Student: The target is a response regulatory domain-containing protein from unclassified Bosea.

Target sequence: MSSLVVLVVEDDAMIRMDVVSMIEDAGIEVVEASNADEAILLLESRPEITVVFTDIEMPGSMNGLKLAFAVRDRWPPVTIIIASGRIRPQPDEMPTDVTFLRKPYSEASVMEAVRRAA

Starting antibody Fv, each chain numbered sequentially: VH: QVQLQQSGPGLVKPSQTLSLTCAISGDSITSENVYWNWIRQSPSRGLEWLGRIQYLGVFANDYALSVKSRITINPDTSKNQFSLQLNSVTPEDTAVYYCARTYETKTSEDVIWGQGTLVTVSS VL: DIQMTQSPSSLSASVGDRVTITCRASQTIYSKLAWYQQKPGKAPKLLIYAASNLASGVPSRFSGSGSGTDFTLTISSLQPEDFATYYCQQDYVGSTFGQGTKVEIK

All structures and effects here are computed, and none is confirmed by experiment.

Suppose light-chain S31->L and V93->Y were present. Would this become a poorer binder?

Tutor: Yes, a far poorer one, by prediction. L31 rests on target M14, which serine only grazed. Y93 keeps valine's contacts with target K103 and P104 and adds G85 and R86. These extra contacts don't explain the decline.

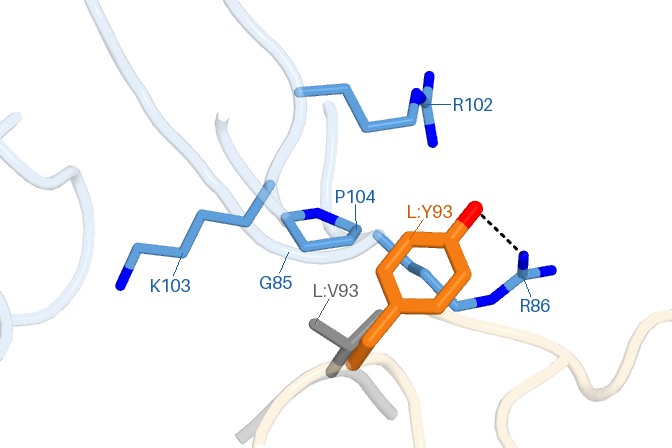
Light-chain V93->Y near target G85, R86, K103 and P104, with the old side chain gray, the new one orange and target residues blue. The close-ups each come from a single predicted structure, whose polar contacts are dashed; the text goes by what most predictions agree on, which may be fewer bonds.

Student: Would heavy-chain L56->F and K106->Q hurt how the starting design sticks?

Tutor: Yes, they're predicted to hurt. L56 lies against target I56 and N63 and hydrogen-bonds to N63 through its backbone. Phenylalanine trades N63 for L65 and I87, while Q106 loses lysine's faint touch on target D11. Either change could be responsible.

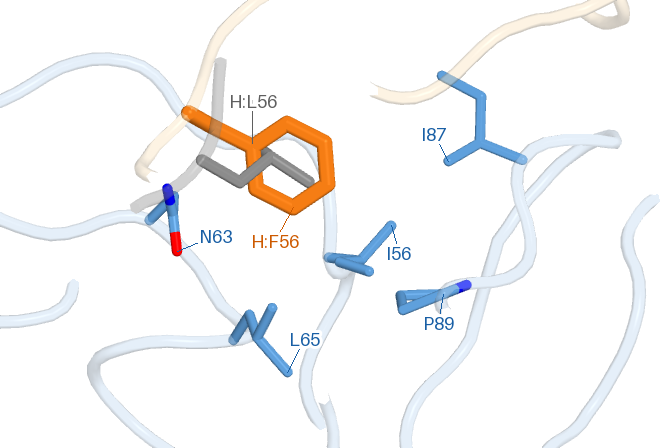
Heavy-chain L56->F near target I56, N63, L65 and I87.

Student: If light-chain Y30->W and S31->V were adopted, would they be worth keeping?

Tutor: No, predicted binding declines. W30 still covers target M14, I15 and D18 but lacks tyrosine's hydrogen bond to D18. V31 makes no lasting contact, and light-chain Y92 loses target I15, so the larger ring may disturb its neighbours.

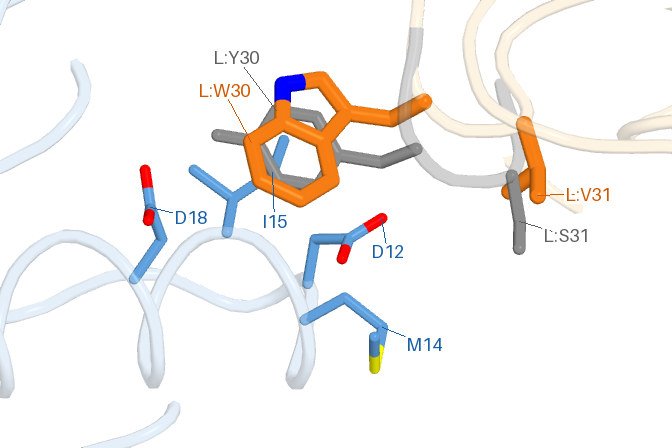
Light-chain Y30->W and S31->V near target M14, I15 and D18.

Student: Suppose we had heavy-chain R52->Y and L56->F. A poorer binder?

Tutor: Yes, poorer in the model. Y52 hydrogen-bonds to target R86, where arginine had no stable contact. F56 touches target I56, N63, L65 and I87 but again lacks the backbone bond to N63. Phenylalanine may fit badly here, though it is never tried alone.

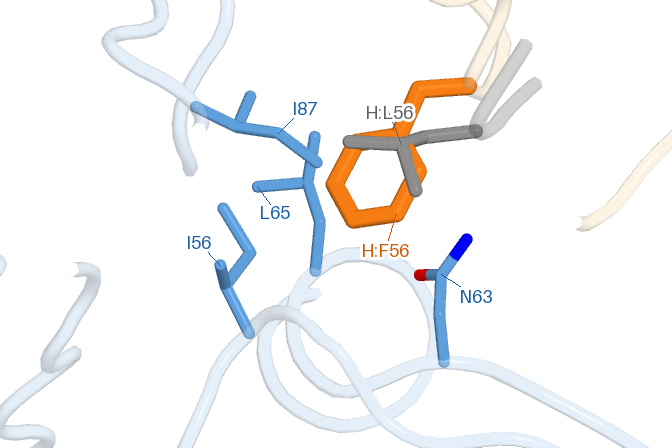
Heavy-chain L56->F near target I56, N63, L65 and I87.

Student: Would heavy-chain L56->Q and N61->L hurt?

Tutor: Yes, they're predicted to hurt badly. Q56 still touches target N63 but loses that hydrogen bond and the contact with I56. L61 gains a backbone bond to target I87, which asparagine only brushed. Polar glutamine may be a poor substitute for leucine beside hydrophobic I56.

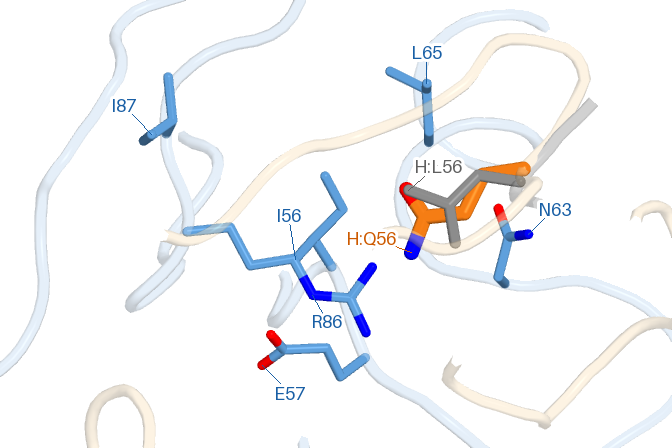
Heavy-chain L56->Q near target I56, N63 and L65.

Student: Would heavy-chain L56->K and light-chain G94->S be worth keeping?

Tutor: No, predicted binding falls sharply. K56 only skims target I56, M58 and N63, perhaps because a charged side chain suits that largely oily patch poorly. S94 gains a backbone bond to target G85, but the starting sequence remains the best design so far.

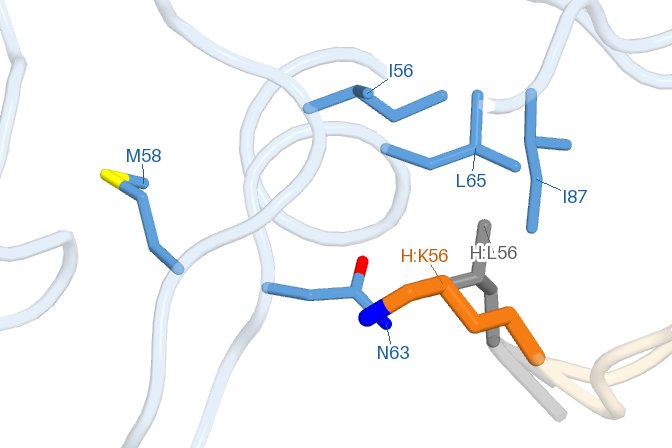
Heavy-chain L56->K near target I56, M58 and N63.

Student: Suppose heavy-chain Y35->L and T102->V were present. Would the binder be poorer?

Tutor: No, it's predicted to be better, and both swaps carry forward. Y35 hardly reached target E57, whereas L35 leans on R86, whose long side chain offers a carbon surface. Heavy-chain R52 and A60 also gain target I87 and R88, respectively. Position 102 has no steady contact either way, though an indirect contribution is possible.

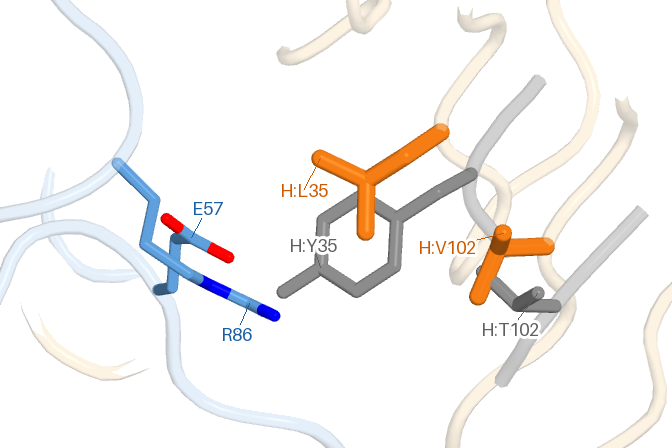
Heavy-chain Y35->L and T102->V with target E57 and R86.

Student: On that design, would heavy-chain V58->Y and light-chain V93->K hurt?

Tutor: Yes, severely, by prediction. V58 sat against target E93, and V93 against K103 and P104. After the swaps, the complex can't be placed reliably. Lysine beside target K103 might be repelled, or tyrosine might be too bulky.

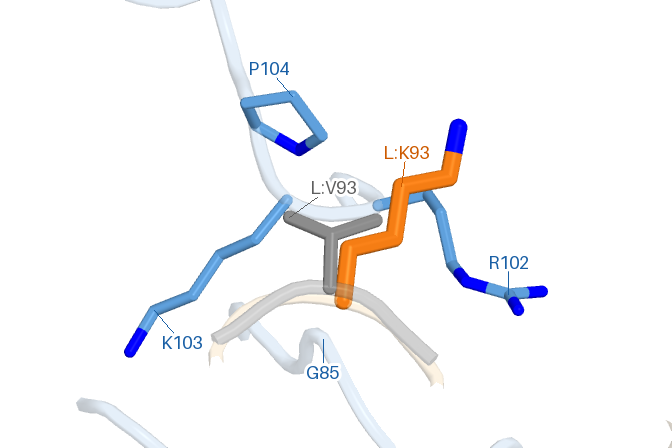
Light-chain V93->K near target R102, K103 and P104.

Student: Would light-chain V93->R and G94->F be worth adopting?

Tutor: No, modelled binding declines. R93 keeps valine's contacts and hydrogen-bonds to the backbone of target G85 and K103, but brings positive charge close to R102. F94 keeps the backbone bond that glycine now makes to G85. Tyrosine, lysine and arginine at 93 all appear in weaker designs, hinting that compact valine fits better.

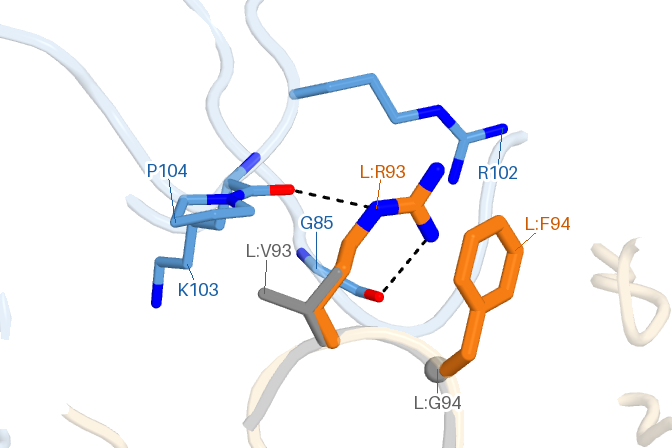
Light-chain V93->R and G94->F near target G85, R102, K103 and P104.

Student: Suppose light-chain Y30->F and D91->N were present. A poorer binder?

Tutor: No, it's predicted to be about as good, and the best design so far stands. F30 still covers target M14, I15 and D18 without the hydrogen bond to D18, and N91 gives up aspartate's salt bridge to target R86. Neither bond seems essential, so that missing D18 bond probably doesn't explain the tryptophan design either.

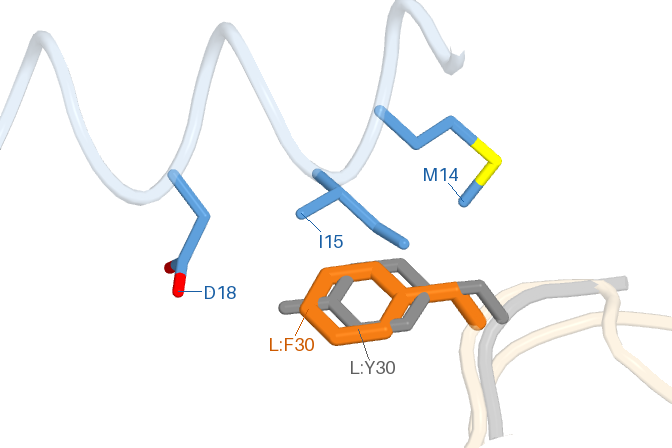
Light-chain Y30->F near target M14, I15 and D18.

Student: Would heavy-chain Q54->I and A60->L hurt?

Tutor: No, they're expected to help, and both are kept. I54 touches target I87 as glutamine did, but with a nonpolar side chain. L60 keeps I87 and trades alanine's contacts with R88 and P89 for E93. Hydrophobic cover around I87 plausibly helps, even though heavy-chain L56 loses target I56 and heavy-chain V58 loses E93.

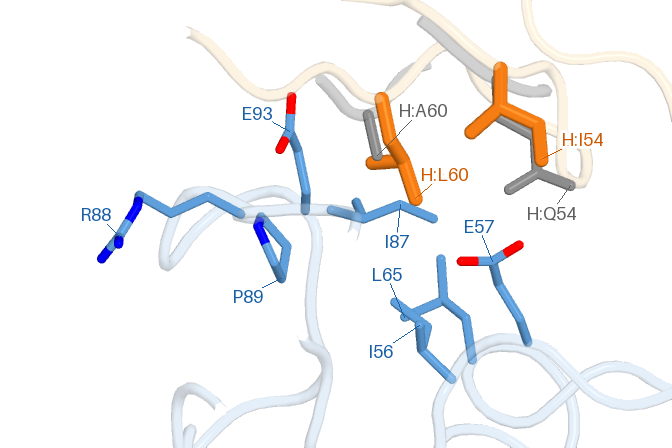
Heavy-chain Q54->I and A60->L near target I87, R88, P89 and E93.

Student: If heavy-chain I54->P and N61->L were added to that, would they be worth keeping?

Tutor: No, predicted binding drops. P54 leaves target I87, and L61 loses the backbone bond that asparagine now makes to R88. Heavy-chain L35, L60 and D62 lose contacts too. Proline restricts the backbone and may reshape this loop.

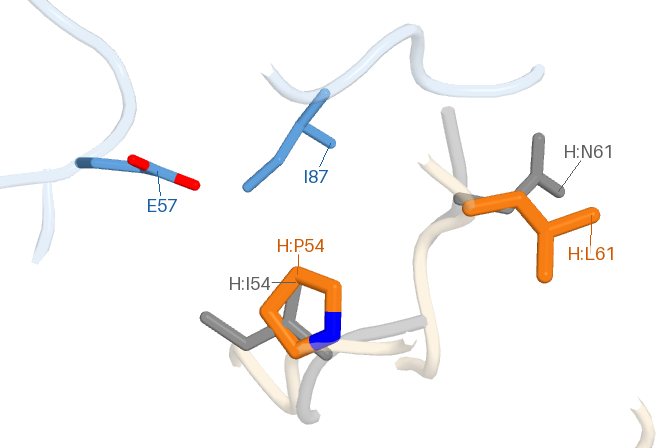
Heavy-chain I54->P and N61->L near target E57 and I87.

Student: Suppose we had heavy-chain I54->T and light-chain D91->I. Would the binder be poorer?

Tutor: No, about the same in the model, so neither carries forward. T54, branched like isoleucine, stays on target I87, suggesting some polarity is tolerated there. I91 loses the salt bridge to target R86, which again looks dispensable, although a new bond from heavy-chain R52 to the R86 backbone could compensate.

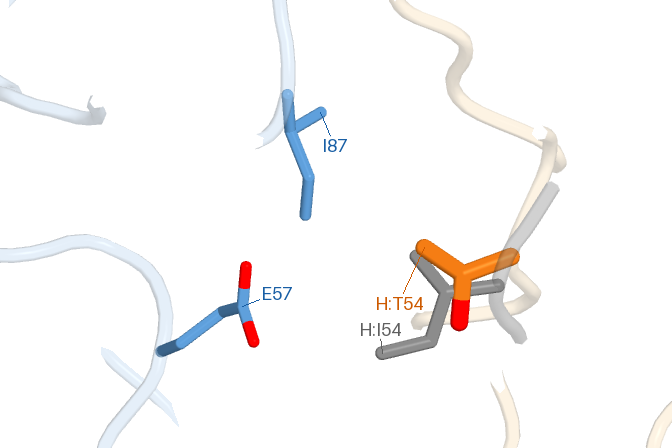
Heavy-chain I54->T near target E57 and I87.

Student: Would heavy-chain I54->H and light-chain Y92->A hurt?

Tutor: Yes, the predicted loss is large. I54 touched target I87, and Y92 spanned I15, K103 and P104. No dependable binding arrangement emerges for the variant. Alanine is presumably too short to fill tyrosine's place, but histidine may share the blame.

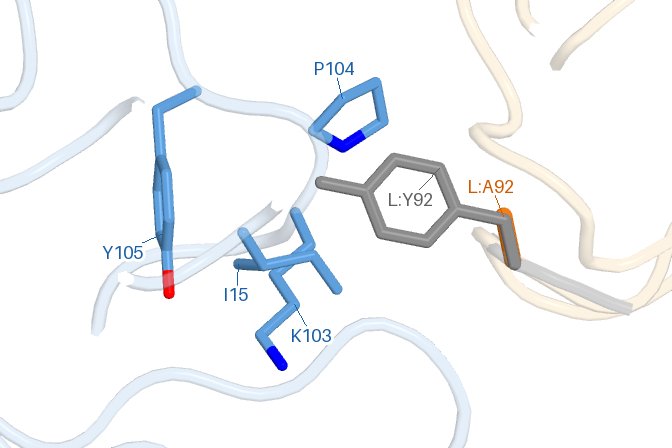
Light-chain Y92->A near target I15, K103 and P104.

Student: Would heavy-chain L56->H and light-chain K32->F be worth keeping?

Tutor: No, predicted binding declines steeply. L56 rested on target N63, and K32 formed a salt bridge with D12, which phenylalanine cannot make. The variant's position on the target is too uncertain to show which change matters.

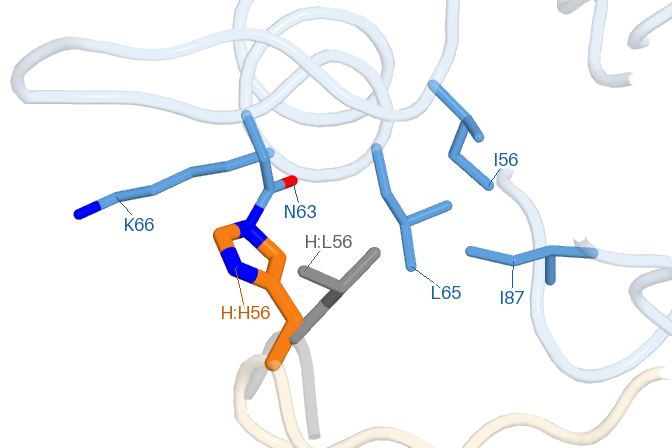
Heavy-chain L56->H laid onto the earlier design's pose, near target I56, N63 and L65.

Student: Suppose heavy-chain T30->S and V58->L were present. A poorer binder?

Tutor: No, a better one by prediction, and both are kept. V58 by now only grazes target L65, while the longer leucine reaches E93. Position 30 has no steady contact before or after, so leucine is the likelier contributor, though it isn't tested separately.

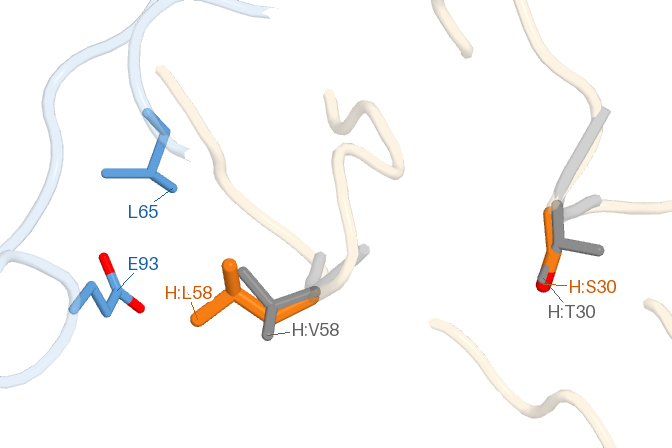
Heavy-chain T30->S and V58->L with target L65 and E93.

Student: Which design is best overall?

Tutor: This one, predicted to bind far better than the start, with a confidently modelled interface. It carries heavy-chain T30->S, Y35->L, Q54->I, V58->L, A60->L and T102->V, and the original light chain.

Final sequence: VH: QVQLQQSGPGLVKPSQTLSLTCAISGDSISSENVLWNWIRQSPSRGLEWLGRIIYLGLFLNDYALSVKSRITINPDTSKNQFSLQLNSVTPEDTAVYYCARVYETKTSEDVIWGQGTLVTVSS VL: DIQMTQSPSSLSASVGDRVTITCRASQTIYSKLAWYQQKPGKAPKLLIYAASNLASGVPSRFSGSGSGTDFTLTISSLQPEDFATYYCQQDYVGSTFGQGTKVEIK

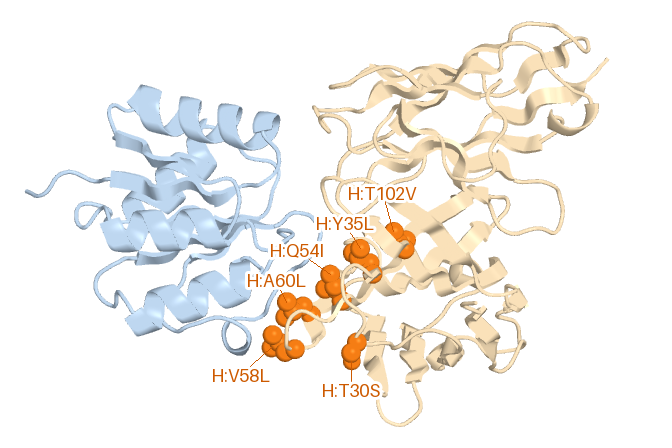
The whole final complex, with the target pale blue, the binder pale orange and side chains that differ from the start as orange spheres.

Student: What does this target want from a binder?

Tutor: The predictions favor medium-sized aliphatic side chains around target R86, I87 and E93: leucine at heavy-chain 35, 58 and 60, and isoleucine or perhaps threonine at 54. They also favor keeping heavy-chain L56 against target N63, and N61, whose backbone bonds to R88.

On the light chain, they favor tyrosine or phenylalanine at 30 over target M14, I15 and D18, tyrosine at 92 and valine at 93 by K103 and P104, and lysine at 32 opposite D12. Light-chain 91 seems flexible about charge.

They lean against aromatic, polar or charged replacements at heavy-chain 56, proline at heavy-chain 54, bulky or positive residues at light-chain 93, and shrinking light-chain 92. Every swap came in a pair, so each single-position preference is an inference.